The target is 6,7-dimethyl-8-ribityllumazine synthase: MVALGLVVAQFNKERPVTHEMESRARDAADEAGAEILETIEVPGSYDTPLAADRLARRPEIDAVAVLGAIVTGDTDHDRVIADSAAGRLTDVSLDRDTPVTLGITGPGMSQAEAEERTHHGASAVRSAISLAEELDTL

The starting binder is a nanobody, numbered sequentially along its chain: QVKLEESGGGLVQAGGSLRLSCAASGSPQGLYDMGWFRQAPGKEREFVADIDVYYGYEYYADSVKGRFTIYRDNYKNTVYLQMNSLKPEDTAVYYCNAYNPGLLMNYWGQGTQVTVSS

A model of the two together, with the target as the first chain:
């Protein structure tokens, strides 16, 4: 049984799209028979690498899924956030030899469009489970 | 760089069918969630359907469930939207979207017009 860590980044406290993403992620884990051992909420995508690193260090966690949305409305700023988060999260995965998958919407879409893509939370969890299982056979 | 080319739009009578195609180039097949959004005049662009990169799960907006079907041809790196039982309220510019979850990269096509007459 795959054991997961979950990181949830909050971008818009009034319309928290990531709460619905989290609900979808938990449904996907339940459907696959995986367990989410710990969830860490962080203020934004810049904070996700530290949280993911803390979860990936735990020997009982087989993979980490990171949920978030990058929809600040400043296109250059959003691109910088996305590049930094994706790059640092990849480093965490390699450094800890642990799958880290991204269920992050944006940049390049509106808040309303991001609210319609919460199923990416489920996709991130499914990907994390699949990769953990595949790597276990090595 | 990913490039998306939509085709298959046009004018159709209510109750009719159209099939949209979106060919992706410049990317490996299977690394992108691919799908469709649409924008009617004076409205925000809205989600229609997509198909996820890992398991091929299909997701649909409620307004199109049962009428639209999304599917992917892995050999052609192309996603299709089969639109049946079309209604005038389906009139919009339809945009292909590709999303790479590993790179956090969204790509948009230029759009194809669908017009449903009553």
């Amino acid at each position: 049984m795959v054991a997961l860590g979950l990181v949830v980044a909050q971008f818009n406290k009034e319309r928290p799209v990531t709460h619905e993403m989290e609900s979808r992620a938990r449904d996907a884990a339940d459907e696959a028979g995986a367990e989410i051992l710990e969830t860490i909420e962080v203020p934004g995508s810049y904070d996700t690498p530290l949280a993911a690193d803390r979860l990936a260090r735990r020997p009982e966690i087989d993979a980490v899924a990171v949920l978030g949305a990058i929809v600040t409305g400043d296109t250059d700023h959003d691109r910088v956030i996305a590049d930094s988060a994706a790059g640092r999260l990849t480093d965490v995965s390699l450094d800890r030899d642990t799958p880290v998958t991204l269920g992050i919407t944006g940049p390049g879409m509106s808040q309303a469009e991001a609210e319609e893509r919460t199923h990416h939370g489920a996709s991130a969890v499914r990907s994390a489970i699949s990769l953990a299982e595949e790597l276990d056979t090595l | 760089q990913v490039k998306l080319e939509e085709s298959g739009g046009g004018l159709v009578q209510a109750g009719g069918s159209l099939r949209l195609s979106c060919a992706a180039s410049g990317s490996p097949q299977g690394l992108y969630d691919m799908g469709w959004f649409r924008q009617a005049p004076g409205k925000e662009r809205e989600f229609v359907a997509d198909i996820d990169v890992y398991y091929g799960y299909e997701y649909y907006a409620d307004s199109v469930k049962g009428r639209f079907t999304i599917y992917r041809d892995n050999y052609k790196n192309t996603v299709y939207l089969q639109m049946n039982s079309l209604k005038p309220e389906d009139t919009a510019v339809y945009y292909c979207n590709a999303y790479n979850p590993g790179l956090l990269m969204n790509y948009w096509g230029q759009g194809t017009q669908v017009t449903v007459s009553s």

All structures and outcomes here are computed predictions, not measurements.

Problem: Should histidine in place of the binder's Tyr55 go into affinity maturation?

Solution: Yes; it is predicted to boost binding. In CDR2, the tyrosine rests against target Ser130, whereas histidine hydrogen-bonds to that serine and lies against target Arg126. A compact polar ring seems to suit this helix. The variant becomes the working design.

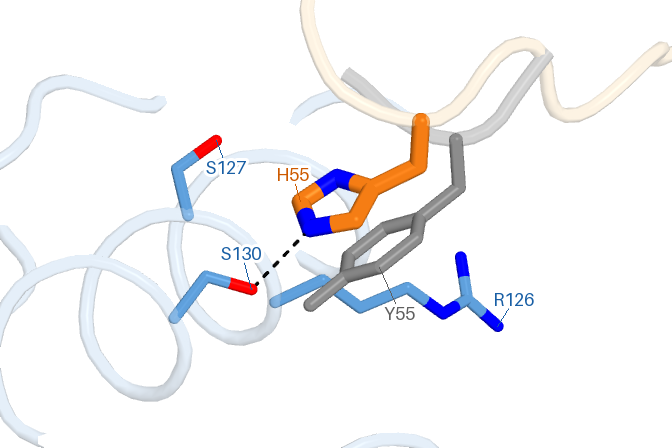
Histidine (new, orange) in place of Tyr55 (old, gray), with target Arg126, Ser127 and Ser130 (blue). Dashes in these pictures mark polar contacts in a single prediction; the text counts only contacts that most of the models share.

Problem: Do threonine in place of Asp52, leucine in place of Tyr99 and valine in place of Leu104 together raise, lower or preserve binding?

Solution: They lower predicted binding. Binder positions 52, 99 and 104 lose their respective hydrogen bonds to target Ser123, the target Ile104 backbone and target Arg79. New contacts elsewhere with target His120 apparently do not compensate.

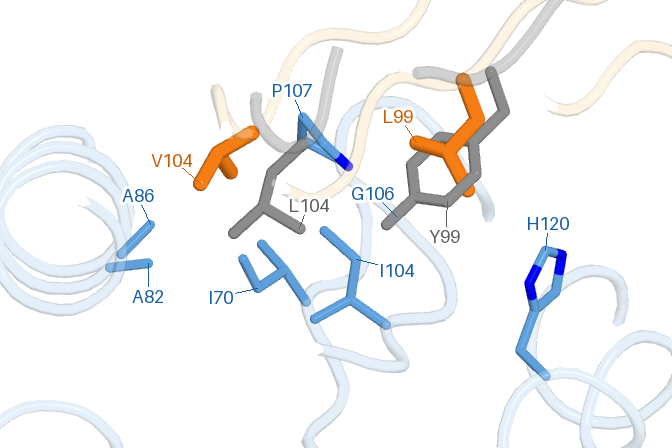
Valine in place of Leu104 and leucine in place of Tyr99, with target Ala82, Ile104 and His120.

Problem: What consequence does glutamate in place of Asn106 have for binding?

Solution: Modelled binding becomes weaker. This CDR3 asparagine hydrogen-bonds to the target's Arg117 and Pro107 backbone. Glutamate forms a salt bridge with the arginine but cannot donate the backbone bond, and binder Asn97 loses its own bond to that arginine. The network seems worth more than the charge pair.

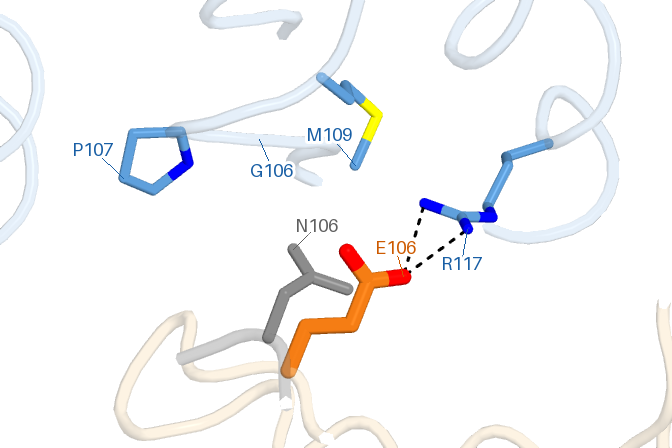
Glutamate in place of Asn106, with target Pro107 and Arg117.

Problem: What do asparagine in place of Tyr32, isoleucine in place of Leu104 and arginine in place of Met105 do to affinity?

Solution: They raise predicted affinity and join the working design. Isoleucine covers the same hydrophobic patch as leucine: target Ala82, Ala86, Leu102 and Ile104. Binder Asn32 grazes target Ser123 and Ser127, where tyrosine has no lasting contact, and CDR3 lets go of target Arg79. These contacts do not clearly explain the gain.

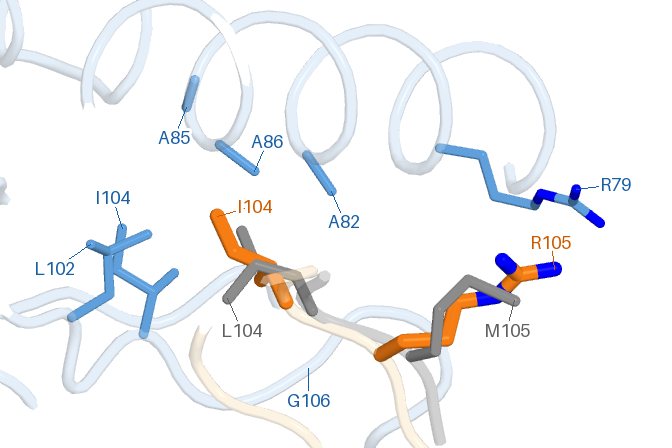
Isoleucine in place of Leu104 and arginine in place of Met105, with target Arg79, Ala82, Ala86 and Leu102.

Problem: Is the binder improved by glutamate in place of Asp33, leucine in place of Tyr57 and arginine in place of Tyr99?

Solution: It appears not; predicted binding worsens greatly. Glutamate gains hydrogen bonds to target His120 and Ser123, and leucine still meets target Arg126. Arginine keeps the contacts of binder Tyr99 but brings positive charge near target Arg117, which loses its bond to binder Asn106. Repulsion may contribute.

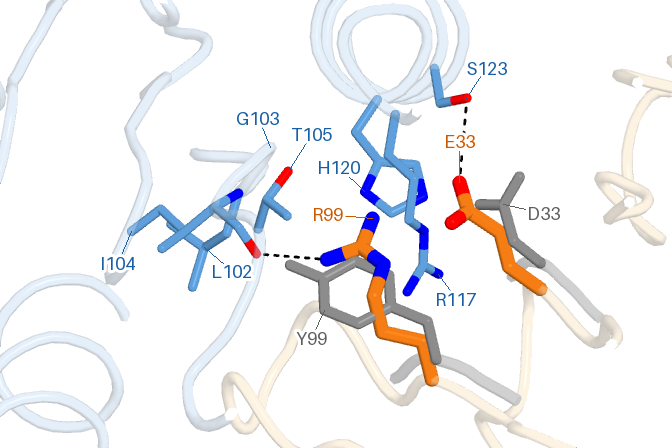
Arginine in place of Tyr99 and glutamate in place of Asp33, with target Arg117, His120 and Ser123.

Problem: What affinity change is expected from leucine in place of Asn32, isoleucine in place of Asn97 and asparagine in place of Pro101?

Solution: A decrease is expected. Binder Asn101 gains a hydrogen bond to target His120, but leucine finds no steady partner, and isoleucine cannot reproduce the bond from binder Asn97 to target Arg117. Binder Asp52 and Tyr99 also lose hydrogen bonds, so the polar losses plausibly dominate.

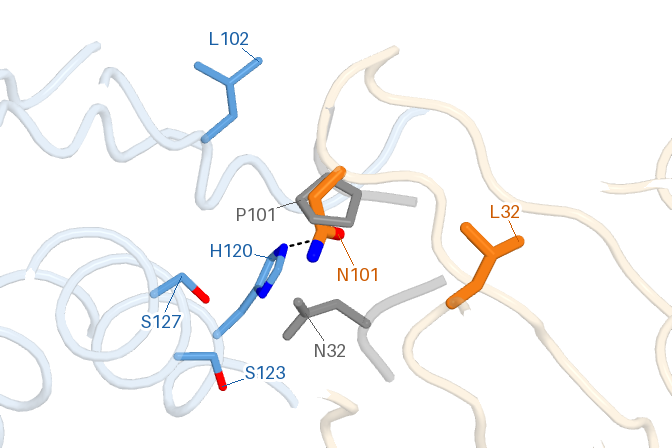
Asparagine in place of Pro101 and leucine in place of Asn32, with target Leu102, His120 and Ser123.

Problem: Should asparagine in place of Asp50, arginine in place of Tyr99 and histidine in place of Arg105 be adopted?

Solution: No; they are predicted to undermine binding severely. The variant cannot be placed reliably on the target, so its contacts are unknown. Binder Asp50 normally forms a salt bridge with target Arg117, and removing that acid while adding a nearby arginine may be electrostatically costly.

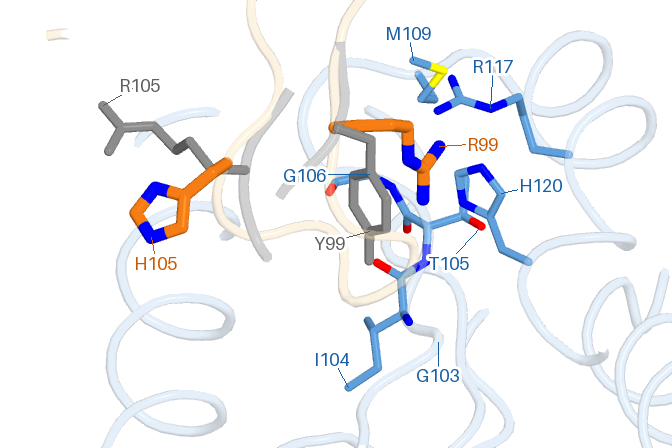
Arginine in place of Tyr99 and histidine in place of Arg105, overlaid on the working design's pose, with target Met109, Arg117 and His120.

Problem: Do asparagine in place of Asp33, phenylalanine in place of His55 and proline in place of Tyr57 raise, lower or preserve binding?

Solution: They roughly preserve predicted binding, and the working design stays. Asparagine adds a hydrogen bond to target Ser123. Phenylalanine trades the bond to target Ser130 for broader packing along the helix, while proline largely withdraws from target Arg126. Gains and losses may cancel.

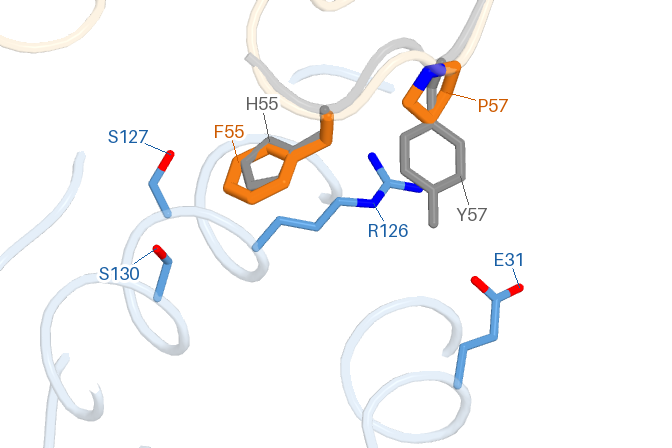
Phenylalanine in place of His55 and proline in place of Tyr57, with target Arg126, Ser127 and Ser130.

Problem: What happens to binding with asparagine in place of His55?

Solution: It becomes weaker in the prediction. Asparagine loses histidine's hydrogen bond to target Ser130 and scarcely reaches target Arg126. Polarity alone seems insufficient without the ring's reach and surface.

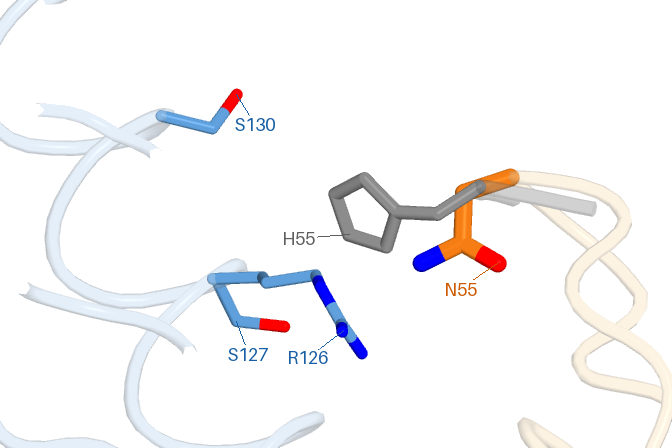
Asparagine in place of His55, with target Arg126 and Ser130.

Problem: What do leucine in place of Tyr57, tryptophan in place of Tyr99 and threonine in place of Gly102 do to affinity?

Solution: They lower computed affinity. All three positions keep their contacts, and tryptophan also reaches target Gly103. However, binder Asp52 and Asn106 lose their bonds to target Ser123 and Arg117, respectively. The larger ring may unsettle the surrounding interface, though its effect is not isolated.

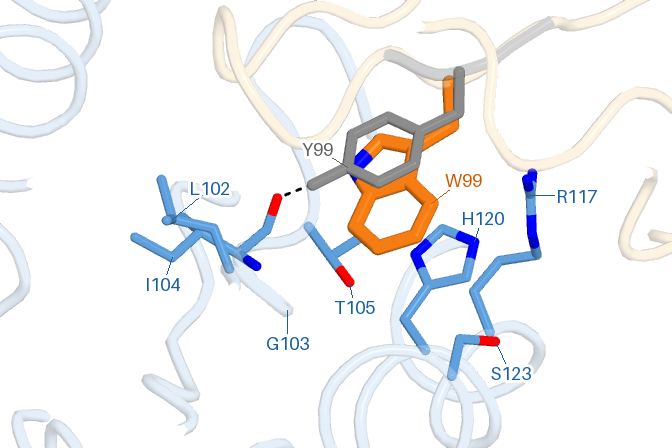
Tryptophan in place of Tyr99, with target Gly103, Ile104, Arg117 and His120.

Problem: Is the binder improved by alanine in place of Tyr57?

Solution: It appears not; modelled binding worsens. The CDR2 tyrosine lies against target Arg126, which alanine's methyl group hardly reaches. That packing seems useful, although the earlier proline variant absorbs a similar loss alongside other mutations.

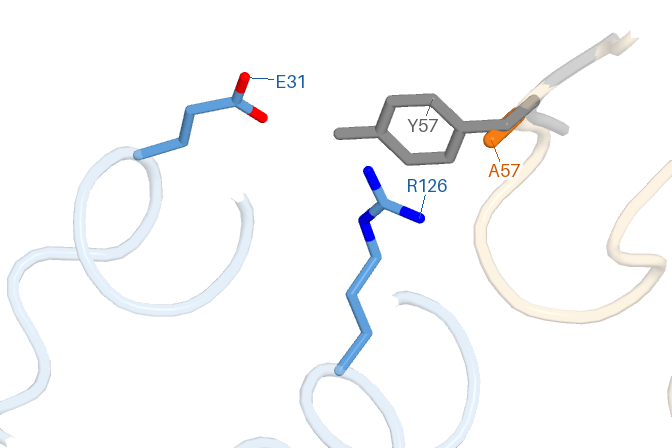
Alanine in place of Tyr57, with target Glu31 and Arg126.

Problem: What is the expected affinity change with histidine in place of Tyr99, valine in place of Pro101 and phenylalanine in place of the binder's Ile104?

Solution: A large predicted decrease. Histidine adds a bond to the target Gly106 backbone, valine fits more closely against target Leu102, and phenylalanine extends to target Ile70. Yet binder Asn106 releases target Arg117, and binder Trp108 leaves target Met109. Extra bulk may shift CDR3, but the contacts do not explain so large a drop.

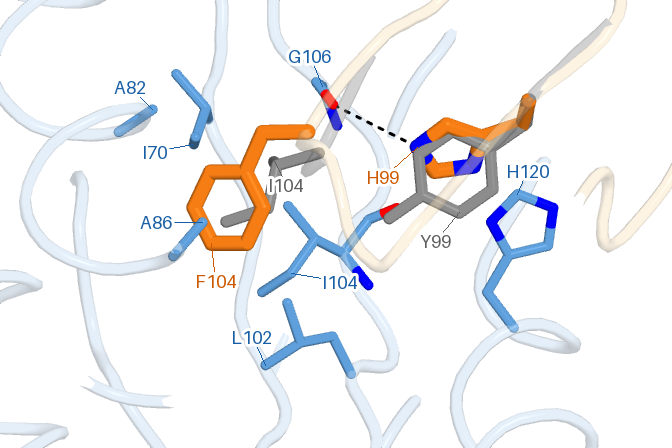
Phenylalanine in place of binder Ile104 and histidine in place of Tyr99, with target Ile70, Leu102, Gly106 and His120.

Problem: Should leucine in place of Asp33, arginine in place of Tyr54 and serine in place of Gly102 go into affinity maturation?

Solution: Yes; they are predicted to strengthen binding and enter the working design. In CDR1, aspartate contacts target His120, while leucine spans both target His119 and His120. Binder Arg54 and Ser102 only brush the target. Nonpolar packing against the histidines is a plausible, unisolated source of the gain.

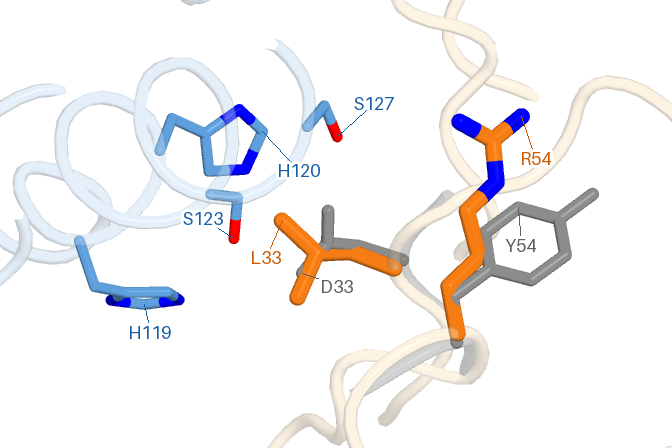
Leucine in place of Asp33 and arginine in place of Tyr54, with target His119, His120 and Ser127.

Problem: Is binding raised, lowered or preserved by aspartate in place of Tyr57, serine in place of Tyr59 and leucine in place of Tyr99?

Solution: Predicted binding is sharply lowered. Aspartate gains a salt bridge with target Arg126, but serine loses tyrosine's hydrogen bond to that residue. Leucine gives up the bond to the target Ile104 backbone, and binder His55 loses its bond to target Ser130. The new charge pair apparently cannot cover these losses.

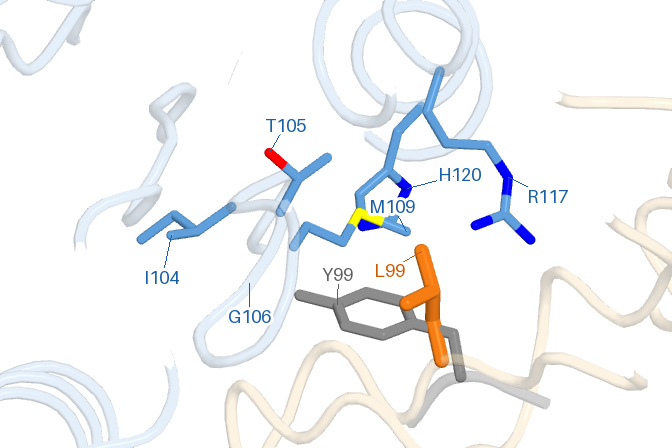
Leucine in place of Tyr99, with target Ile104, Arg117 and His120.

Problem: What consequence do glutamate in place of Asp52, threonine in place of Tyr99 and arginine in place of Leu103 have for binding?

Solution: Modelled binding becomes stronger, and all three mutations are kept. Aspartate hydrogen-bonds to target Ser123, whereas the longer glutamate lies along it and forms a salt bridge with target Arg126. Threonine stays against target His120 without tyrosine's bond to the target backbone, and binder Arg103 remains peripheral. Binder Asn32 and Leu33 also engage target Ser123, suggesting a closer fit to this helix.

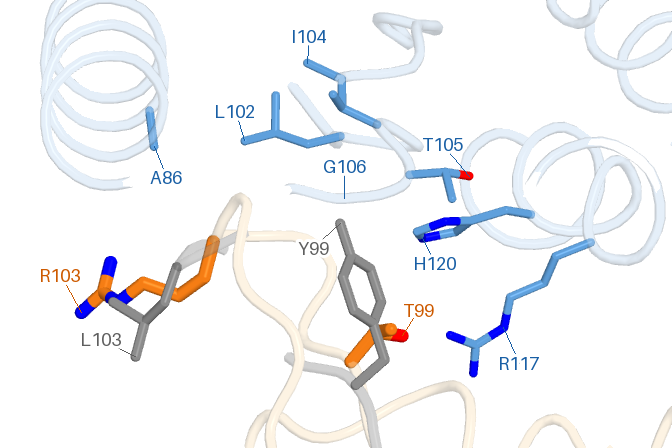
Threonine in place of Tyr99 and arginine in place of Leu103, with target Ala86, Leu102, Ile104 and His120.

Problem: What do serine in place of Leu33, aspartate in place of His55 and arginine in place of Pro101 do to affinity?

Solution: They greatly lower predicted affinity. Serine gives up most of leucine's packing against target His119, His120 and Ser123. Aspartate loses the bond to target Ser130, and arginine loses proline's backbone pairing with target Leu102. Weakening all three CDRs at once probably accounts for the drop.

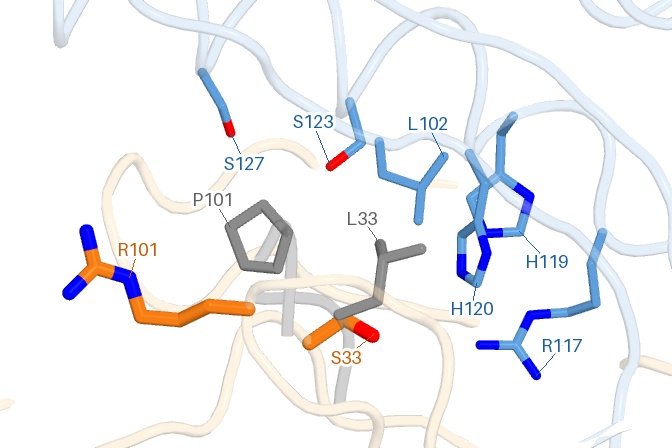
Serine in place of Leu33 and arginine in place of Pro101, with target Leu102, His119, His120 and Ser123.

Problem: Is the binder improved by glycine in place of Glu52?

Solution: It appears not; computed binding is far worse. Glycine has no side chain to meet target Ser123 or pair with target Arg126. The salt bridge between binder Asp50 and target Arg117 also disappears, as does the bond from binder His55 to target Ser130. The glutamate may help hold CDR2 in position.

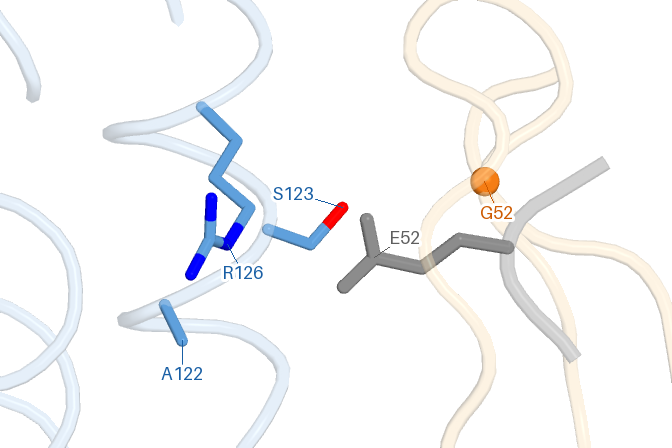
Glycine in place of Glu52, with target Ala122, Ser123 and Arg126.

Problem: What affinity change is expected from phenylalanine in place of Leu33, histidine in place of Tyr59 and glutamate in place of Pro101?

Solution: None to speak of is predicted, so the working design stands. Phenylalanine covers the same residues as leucine. Histidine exchanges a hydrogen bond to target Arg126 for one to target His119, and glutamate exchanges backbone pairing with target Leu102 for a bond to target His120. The trades seem about even.

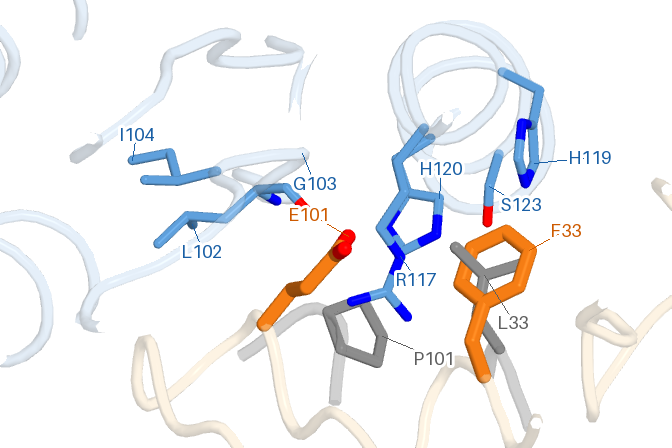
Phenylalanine in place of Leu33 and glutamate in place of Pro101, with target Gly103, His119, His120 and Ser123.

The best design is the variant that introduces Glu52, Thr99 and Arg103, and it is predicted to bind far better than the starting nanobody, with a confidently modelled interface: QVKLEESGGGLVQAGGSLRLSCAASGSPQGLNLMGWFRQAPGKEREFVADIEVRHGYEYYADSVKGRFTIYRDNYKNTVYLQMNSLKPEDTAVYYCNATNPSRIRNYWGQGTQVTVSS

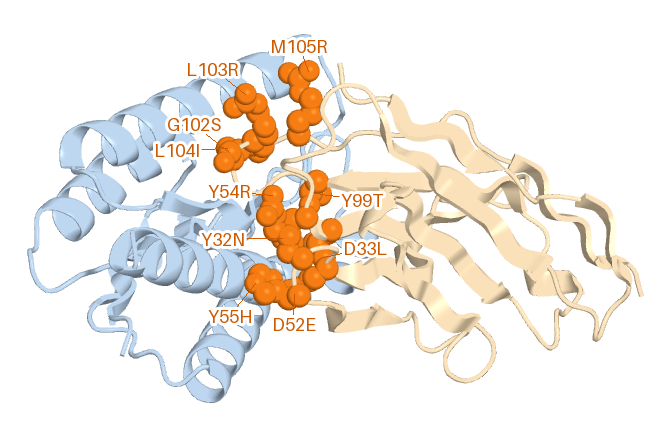
The final complex, with the target pale blue, the binder pale orange and side chains that differ from the start as orange spheres.

The predictions favor a binder that follows the target's helical surface from Glu113 to Ser130. Single mutations give the clearest guidance: glutamate at binder position 52 to reach target Arg126, histidine at 55 to bond with target Ser130, tyrosine at 57 for packing, and asparagine at 106 to link target Arg117 with the neighbouring loop backbone.

Combined mutations suggest a hydrophobic side chain at binder position 33 and isoleucine at 104 for the patch around target Ala82 and Leu102, while threonine suffices at 99. Binder Asp50 and Asn97 hold target Arg117, Tyr59 bonds to target Arg126, and the unmutated framework residues Phe37, Arg45, Phe47 and Trp108 add further contacts.

The predictions disfavor trimming binder positions 52, 55 or 57 on their own and, less certainly, placing arginine at 99 or larger rings at 99 and 104. They tend to reward a new salt bridge or packing contact only when the surrounding hydrogen bonds largely survive.